# Fitting a minibinder to a death domain-containing protein

How does a small protein grip a surface that is both oily and charged? Our target, a death domain-containing protein from Oscillatoriaceae, presents helices and an N-terminal loop where hydrocarbon and aromatic groups lie among lysines and arginines. Covering nonpolar surface generally pays, but taking water away from a charge has a cost.

Here is the target: MAVPQTEEIIRKFISILNQESKKPDSQIFPESAWQKLEDLKKNLEQTNDEPKNIYLIITKWCKENQYTTITSALRSVRQDPIKDDEDPPPPDPRDQPITNISLRTAIEDAQENRQQLIINNE

And here is our starting binder, 88 residues long: PLGLPGLIYAQDDPEEADRLFDKIMRLSKRLVRENGAKSLDELSAEQIHSALVENGINISLEDFEADRDILVADYDINAFQYNDEDLQ

Nothing here is measured: the structures are predicted, and each outcome is a model's assessment of the interface. We compare every mutant with the baseline, the best design up to that point.

## Helix 4 and a neighbouring loop

We begin on binder helix 4 with D74V, replacing an aspartate that hydrogen-bonds to target Tyr55. The mutant ranks far worse, and the model cannot place it reliably. Valine's side chain cannot form that bond, which may be the trouble.

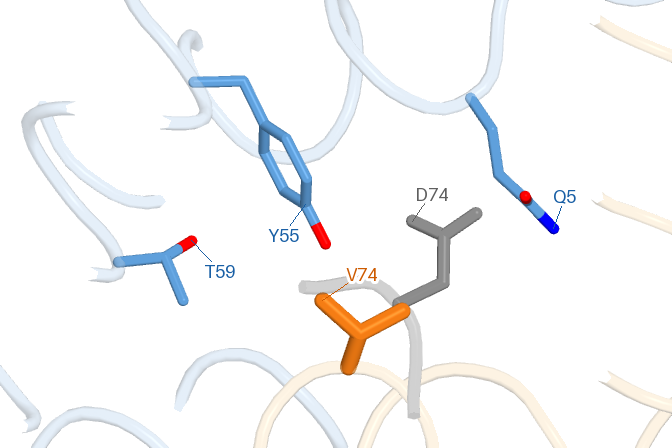
D74V near target Gln5, Tyr55 and Thr59, with the old side chain gray, the new one orange and target residues blue. Throughout, dashed lines are the polar contacts of just the one model drawn; some don't hold up in repeat predictions, and the text doesn't count them.

Next, A73Q, D76Q and I77T come together on the same helix. Ala73 rests against target Tyr55 and Thr59, Asp76 pairs with target Lys63, and Ile77 meets target Tyr55, Thr59, Leu74 and Arg75. The predicted effect is strongly negative. No dependable complex emerges, and we cannot divide the blame from this mutant alone.

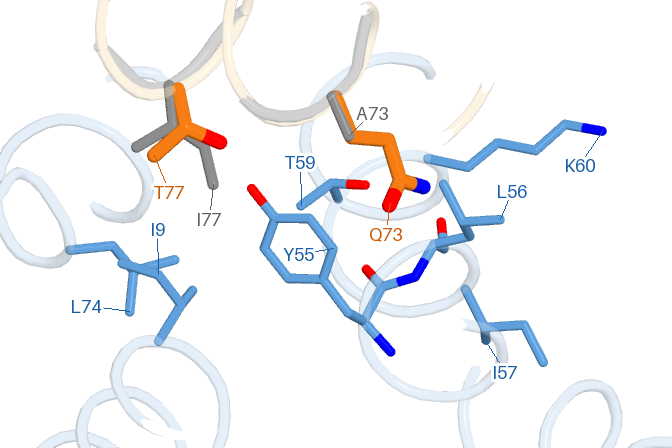
I77T and A73Q, overlaid on the earlier pose, near target Tyr55, Thr59 and Leu74.

In a binder loop, D41S replaces another salt-bridge partner of target Lys63. This ranks worse, with an uncertain placement. Serine is short and neutral, so lost charge attraction is a plausible cause.

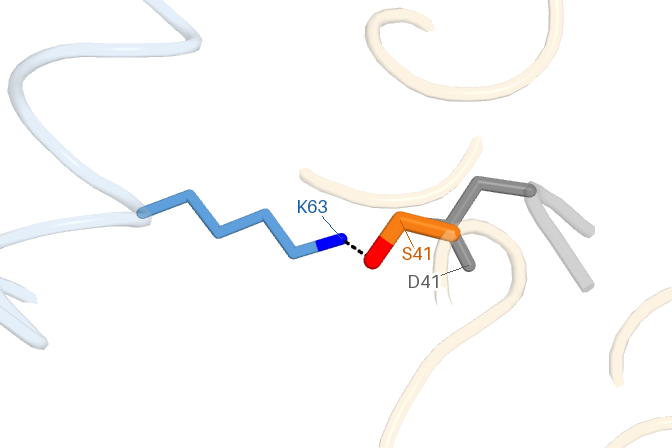
D41S beside target Lys63.

Back on helix 4, A73T enlarges the alanine facing target Tyr55 and Thr59. By the model, binding becomes much less likely, and the arrangement is unresolved. Perhaps a branched side chain cannot fit where a methyl group does.

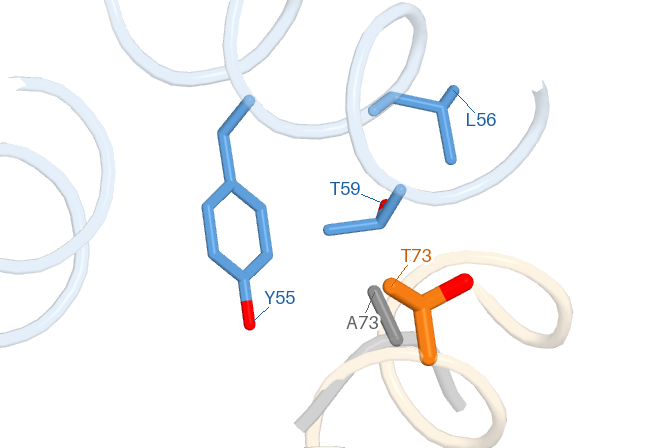
A73T beside target Tyr55, Leu56 and Thr59.

Now take D76S, at the aspartate that lies along target Lys63 and pairs with its charge. It ranks far worse. We have no trustworthy geometry, but serine probably lacks both the reach and the charge to hold that lysine.

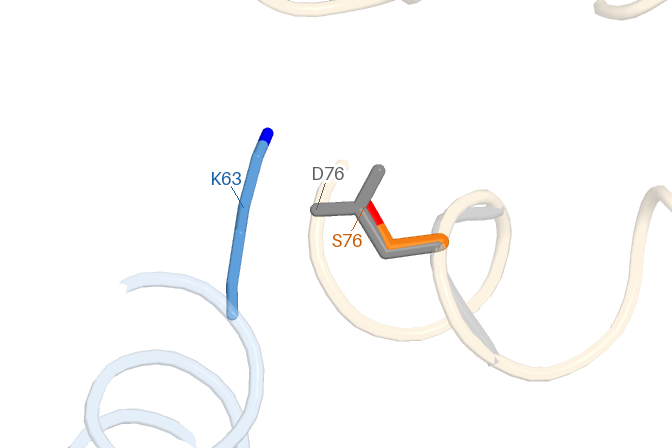
D76S, overlaid on the earlier pose, with target Lys63.

A73L offers target Tyr55 and Thr59 a larger hydrocarbon in place of alanine. The predicted effect is sharply negative, with no settled docking. Since polar threonine and oily leucine both suffer, size looks like the constraint.

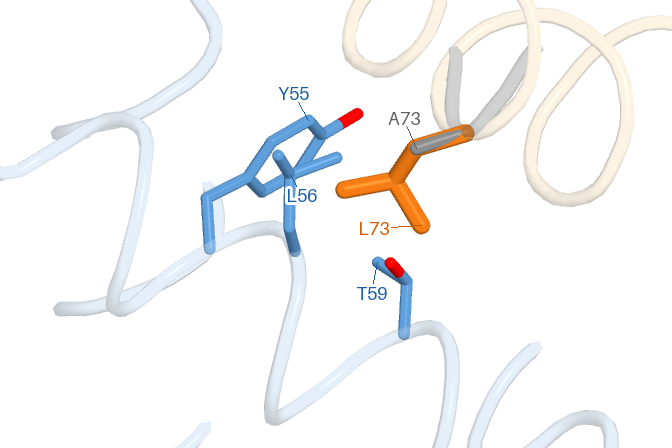
A73L, overlaid on the earlier pose, near target Tyr55, Leu56 and Thr59.

I77Q puts an amide where isoleucine nestles among target Tyr55, Thr59, Leu74 and Arg75. The model finds this mutant far less likely to bind and gives it no convincing position. Presumably this sheltered spot repays an amide poorly for the water it must shed.

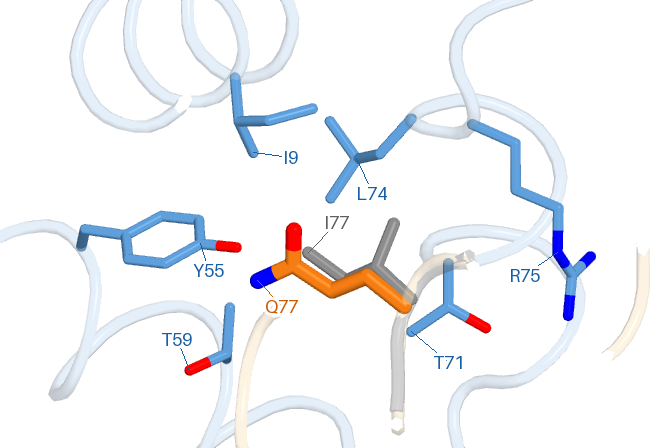
I77Q, overlaid on the earlier pose, among target Tyr55, Thr59, Leu74 and Arg75.

## Around the target's Arg78 and N-terminus

Still working from the starting design, we move one residue along to N78F. The asparagine only grazes target Arg75. This mutant ranks better and becomes the baseline. The new ring lies against target Pro4, Ile9, Arg75 and Arg78, probably covering nonpolar surface that asparagine leaves open; remember that arginine has a hydrocarbon stem. Target Arg78 also gains salt bridges to binder Asp18 and Asp22, and contact with binder Phe21.

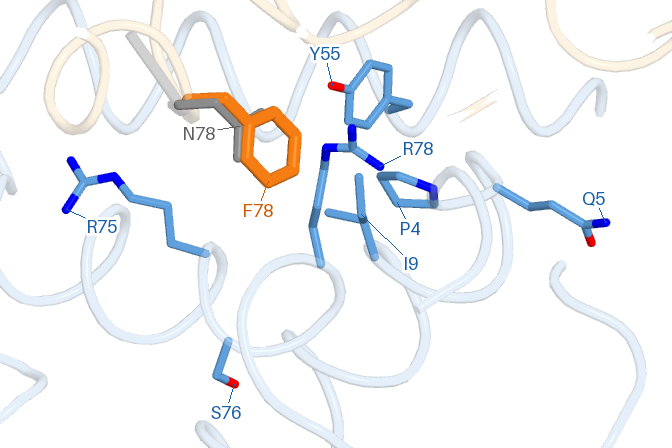
N78F among target Pro4, Ile9, Arg75 and Arg78.

Now we combine A17E and D18M on helix 2 with A66W on helix 4. Ala17 brushes target Val3, Asp18 touches target Ala2 and pairs with Arg78, and the backbone of Ala66 hydrogen-bonds to target Lys52. The combination ranks worse. Glu17 leans on Val3 and Trp66 keeps the backbone bond, but Met18 meets Arg78 without a charge, and binder Asp67 loses its salt bridge to Lys52. The lost ion pairs may outweigh the added packing, though no change is isolated.

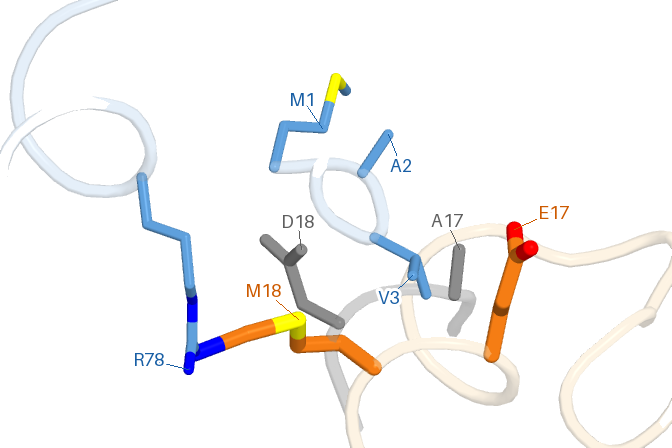
D18M and A17E near target Ala2, Val3 and Arg78.

On helix 1, P5M replaces a proline with no persistent target contact. The predicted effect is positive, so we carry Met5 forward. It only skims target Val3, while binder Ala66 and Asp67 lose their bonds to target Lys52. These contacts do not explain the gain.

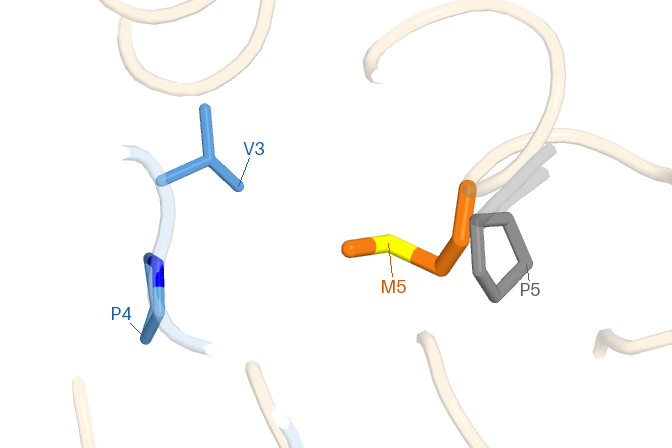
P5M near target Val3 and Pro4.

## Target Leu56 and binder helix 1

D69G removes a helix 4 side chain that rests on target Leu56. Binding is less likely, by the model. Glycine keeps only a trace of the contact, and its flexibility may also loosen the helix.

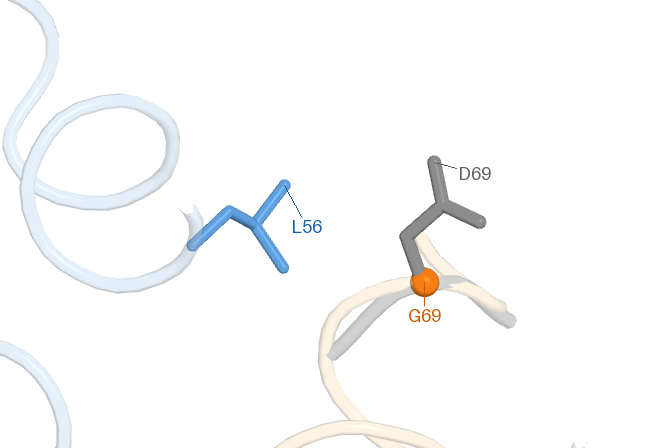
D69G beside target Leu56.

With M5R, a charged residue replaces the methionine at the edge of target Val3. The ranking is essentially unchanged, and we keep methionine. Arginine hydrogen-bonds to target Thr6 and the backbone of target Pro4, but such bonds may do little more than replace those made with water.

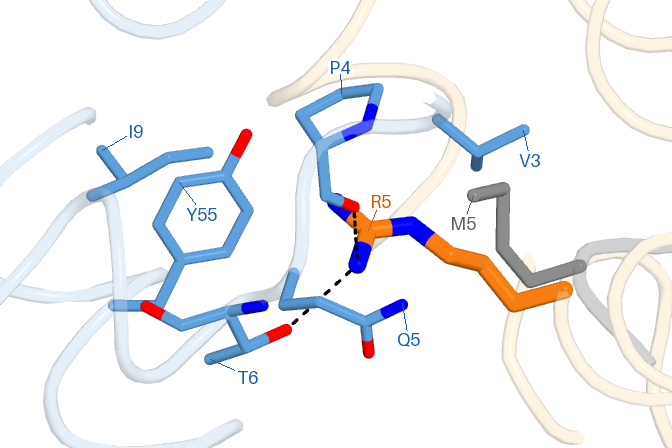
M5R near target Val3, Pro4 and Thr6.

## The surface around target Tyr55 and Arg75

D74G returns us to the hydrogen-bond partner of target Tyr55. The mutant ranks far below the baseline, and its placement is doubtful. Valine and glycine differ greatly in shape, which points to the missing carboxylate, although neither is an ideal helix residue.

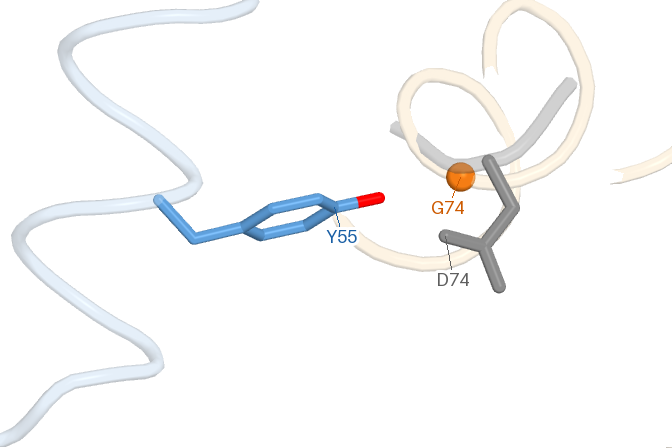
D74G beside target Tyr55.

Consider I77N. The isoleucine sits against target Tyr55, Thr59 and Leu74, with its backbone bonded to Arg75. The predicted effect is large and negative. The binder shifts: Asn77 touches and hydrogen-bonds to target Thr59 and Thr71, while helix 2 leaves target Arg78 for Arg75. As with glutamine, an amide seems unable to replace the hydrocarbon anchor.

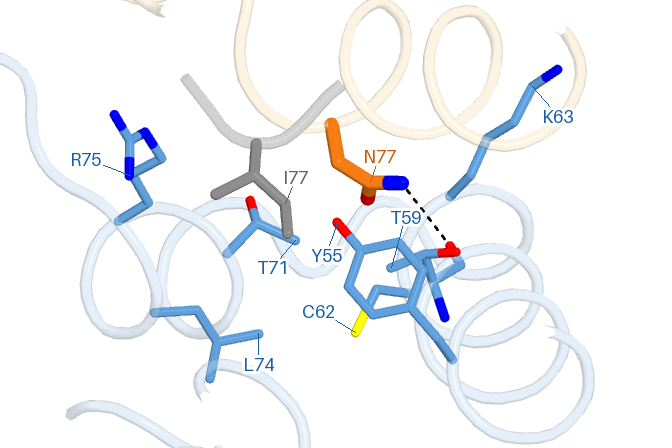
I77N among target Tyr55, Thr59, Thr71, Leu74 and Arg75.

F78T exchanges the ring that now spans target Pro4, Ile9, Arg75, Val77 and Arg78 for a small polar group. It ranks far worse. Threonine reaches only Arg75, and binder Ile77 loses its backbone bond to that residue while gaining contact with target Thr71. Like asparagine, threonine is probably too small and polar to cover this patch.

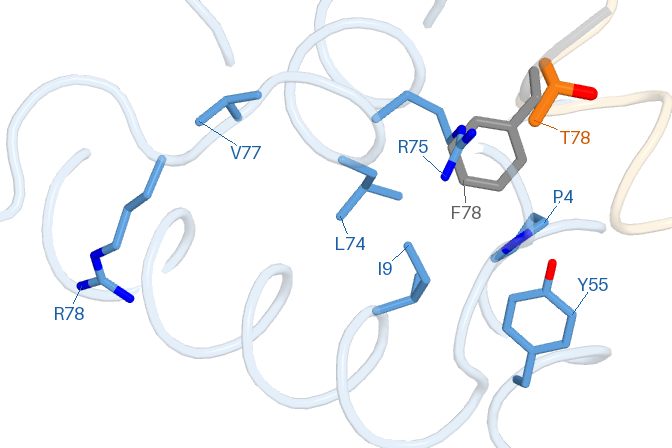
F78T among target Pro4, Ile9, Arg75, Val77 and Arg78.

## Helix 2 and its neighbours

Here D18Q and F21Y on helix 2 join S39D in a loop. Asp18 pairs with target Arg78, Phe21 contacts target Val3, Pro4 and Arg78, and Ser39 hydrogen-bonds to target Lys63. The model rates this mutant more likely to bind, and all three changes enter the baseline.

Gln18 now lies against target Met1 and bonds to its backbone, Tyr21 preserves the ring's contacts, and Asp39 forms a salt bridge with Lys63. Binder Gln81 also settles against target Arg75. The new ion pair or the reach to Met1 could be responsible, but we cannot credit either alone.

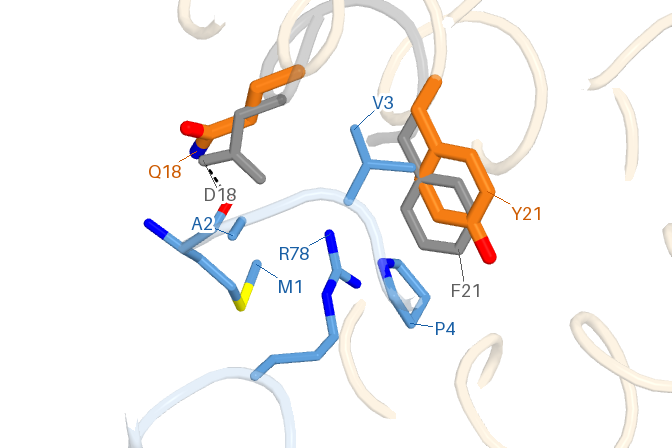
F21Y and D18Q near target Met1, Val3, Pro4 and Arg78.

The next mutant carries Y9Q, Y21Q and D39Y. Tyr9, on helix 1, touches target Val3 and Gln5 and bonds to the backbone of Pro4; Tyr21 covers target Val3, Pro4 and Arg78; Asp39 pairs with target Lys63. Together the changes rank far worse. Gln9 has no lasting contact, Gln21 retains only Val3, and Tyr39 meets Lys63 without a salt bridge. Binder Ile77 also slips off target Leu74. Lost aromatic surface and lost charge may both contribute.

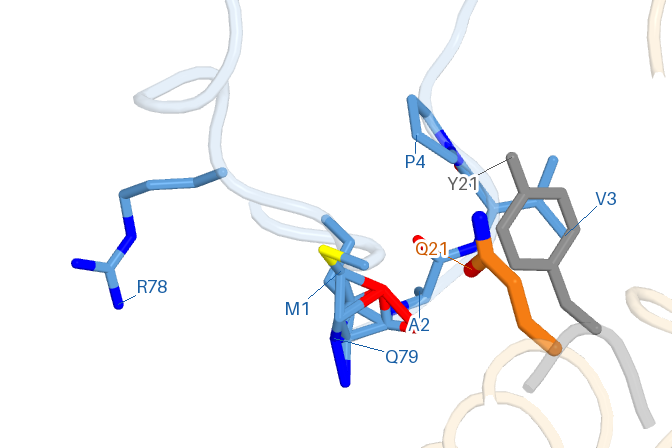
Y21Q near target Val3, Pro4 and Arg78.

## Binder positions 77 and 5

I77E introduces a carboxylate where isoleucine meets target Tyr55, Thr59 and Leu74, close to Arg75. Predicted binding becomes far less likely, with no reliable structure for the complex. Despite the nearby arginine, this spot appears to call for hydrocarbon, and burying a charge is expensive.

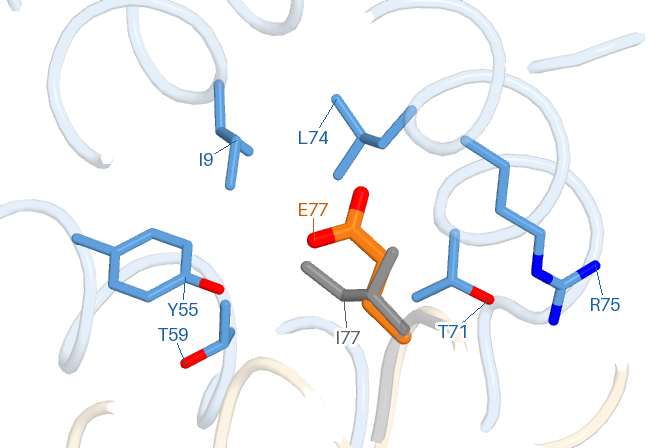
I77E, overlaid on the earlier pose, among target Tyr55, Thr59, Leu74 and Arg75.

M5L puts a branched chain in place of the methionine that lightly brushes target Val3 and Pro4. This ranks worse. Leucine makes no consistent contact, although binder Tyr9 gains a hydrogen bond to target Gln5. Methionine and arginine both outrank proline and leucine, so length and flexibility may matter, but the contacts are thin evidence.

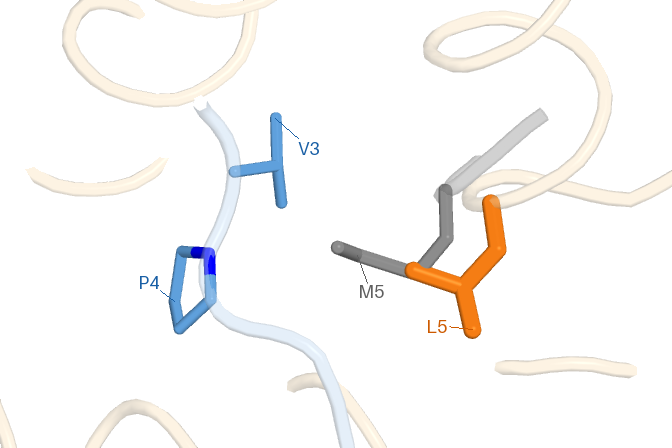
M5L near target Val3 and Pro4.

## The whole interface

The best design carries P5M, D18Q, F21Y, S39D and N78F, and it ranks far better than the start.

Its sequence is: PLGLMGLIYAQDDPEEAQRLYDKIMRLSKRLVRENGAKDLDELSAEQIHSALVENGINISLEDFEADRDILVADYDIFAFQYNDEDLQ

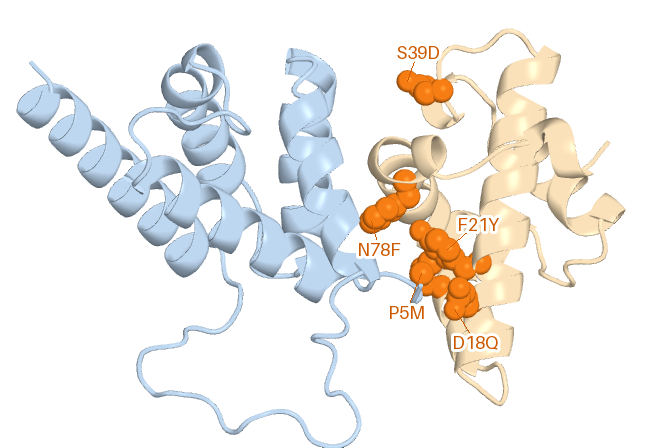
The final complex, with the target pale blue, the binder pale orange and side chains that differ from the start as orange spheres.

So what does this target want from a binder? The predictions favor a closely fitted helix 4: a tiny alanine at 73 against target Tyr55 and Thr59, an aspartate at 74 to bond with that tyrosine, a hydrophobic isoleucine at 77, and a broad aromatic ring at 78 reaching target Pro4, Ile9 and the arginines.

Around that core, they favor acidic binder residues near target Lys63, most clearly Asp76, along with Asp41 and possibly Asp39. Aromatic rings at binder positions 9 and 21 seem to suit the target's N-terminal loop, though that evidence comes from combined changes, and position 5 does best with a long, flexible side chain. The predictions argue against extra bulk at 73, polar or charged groups at 77, small polar residues at 78, and glycine at 69 or 74.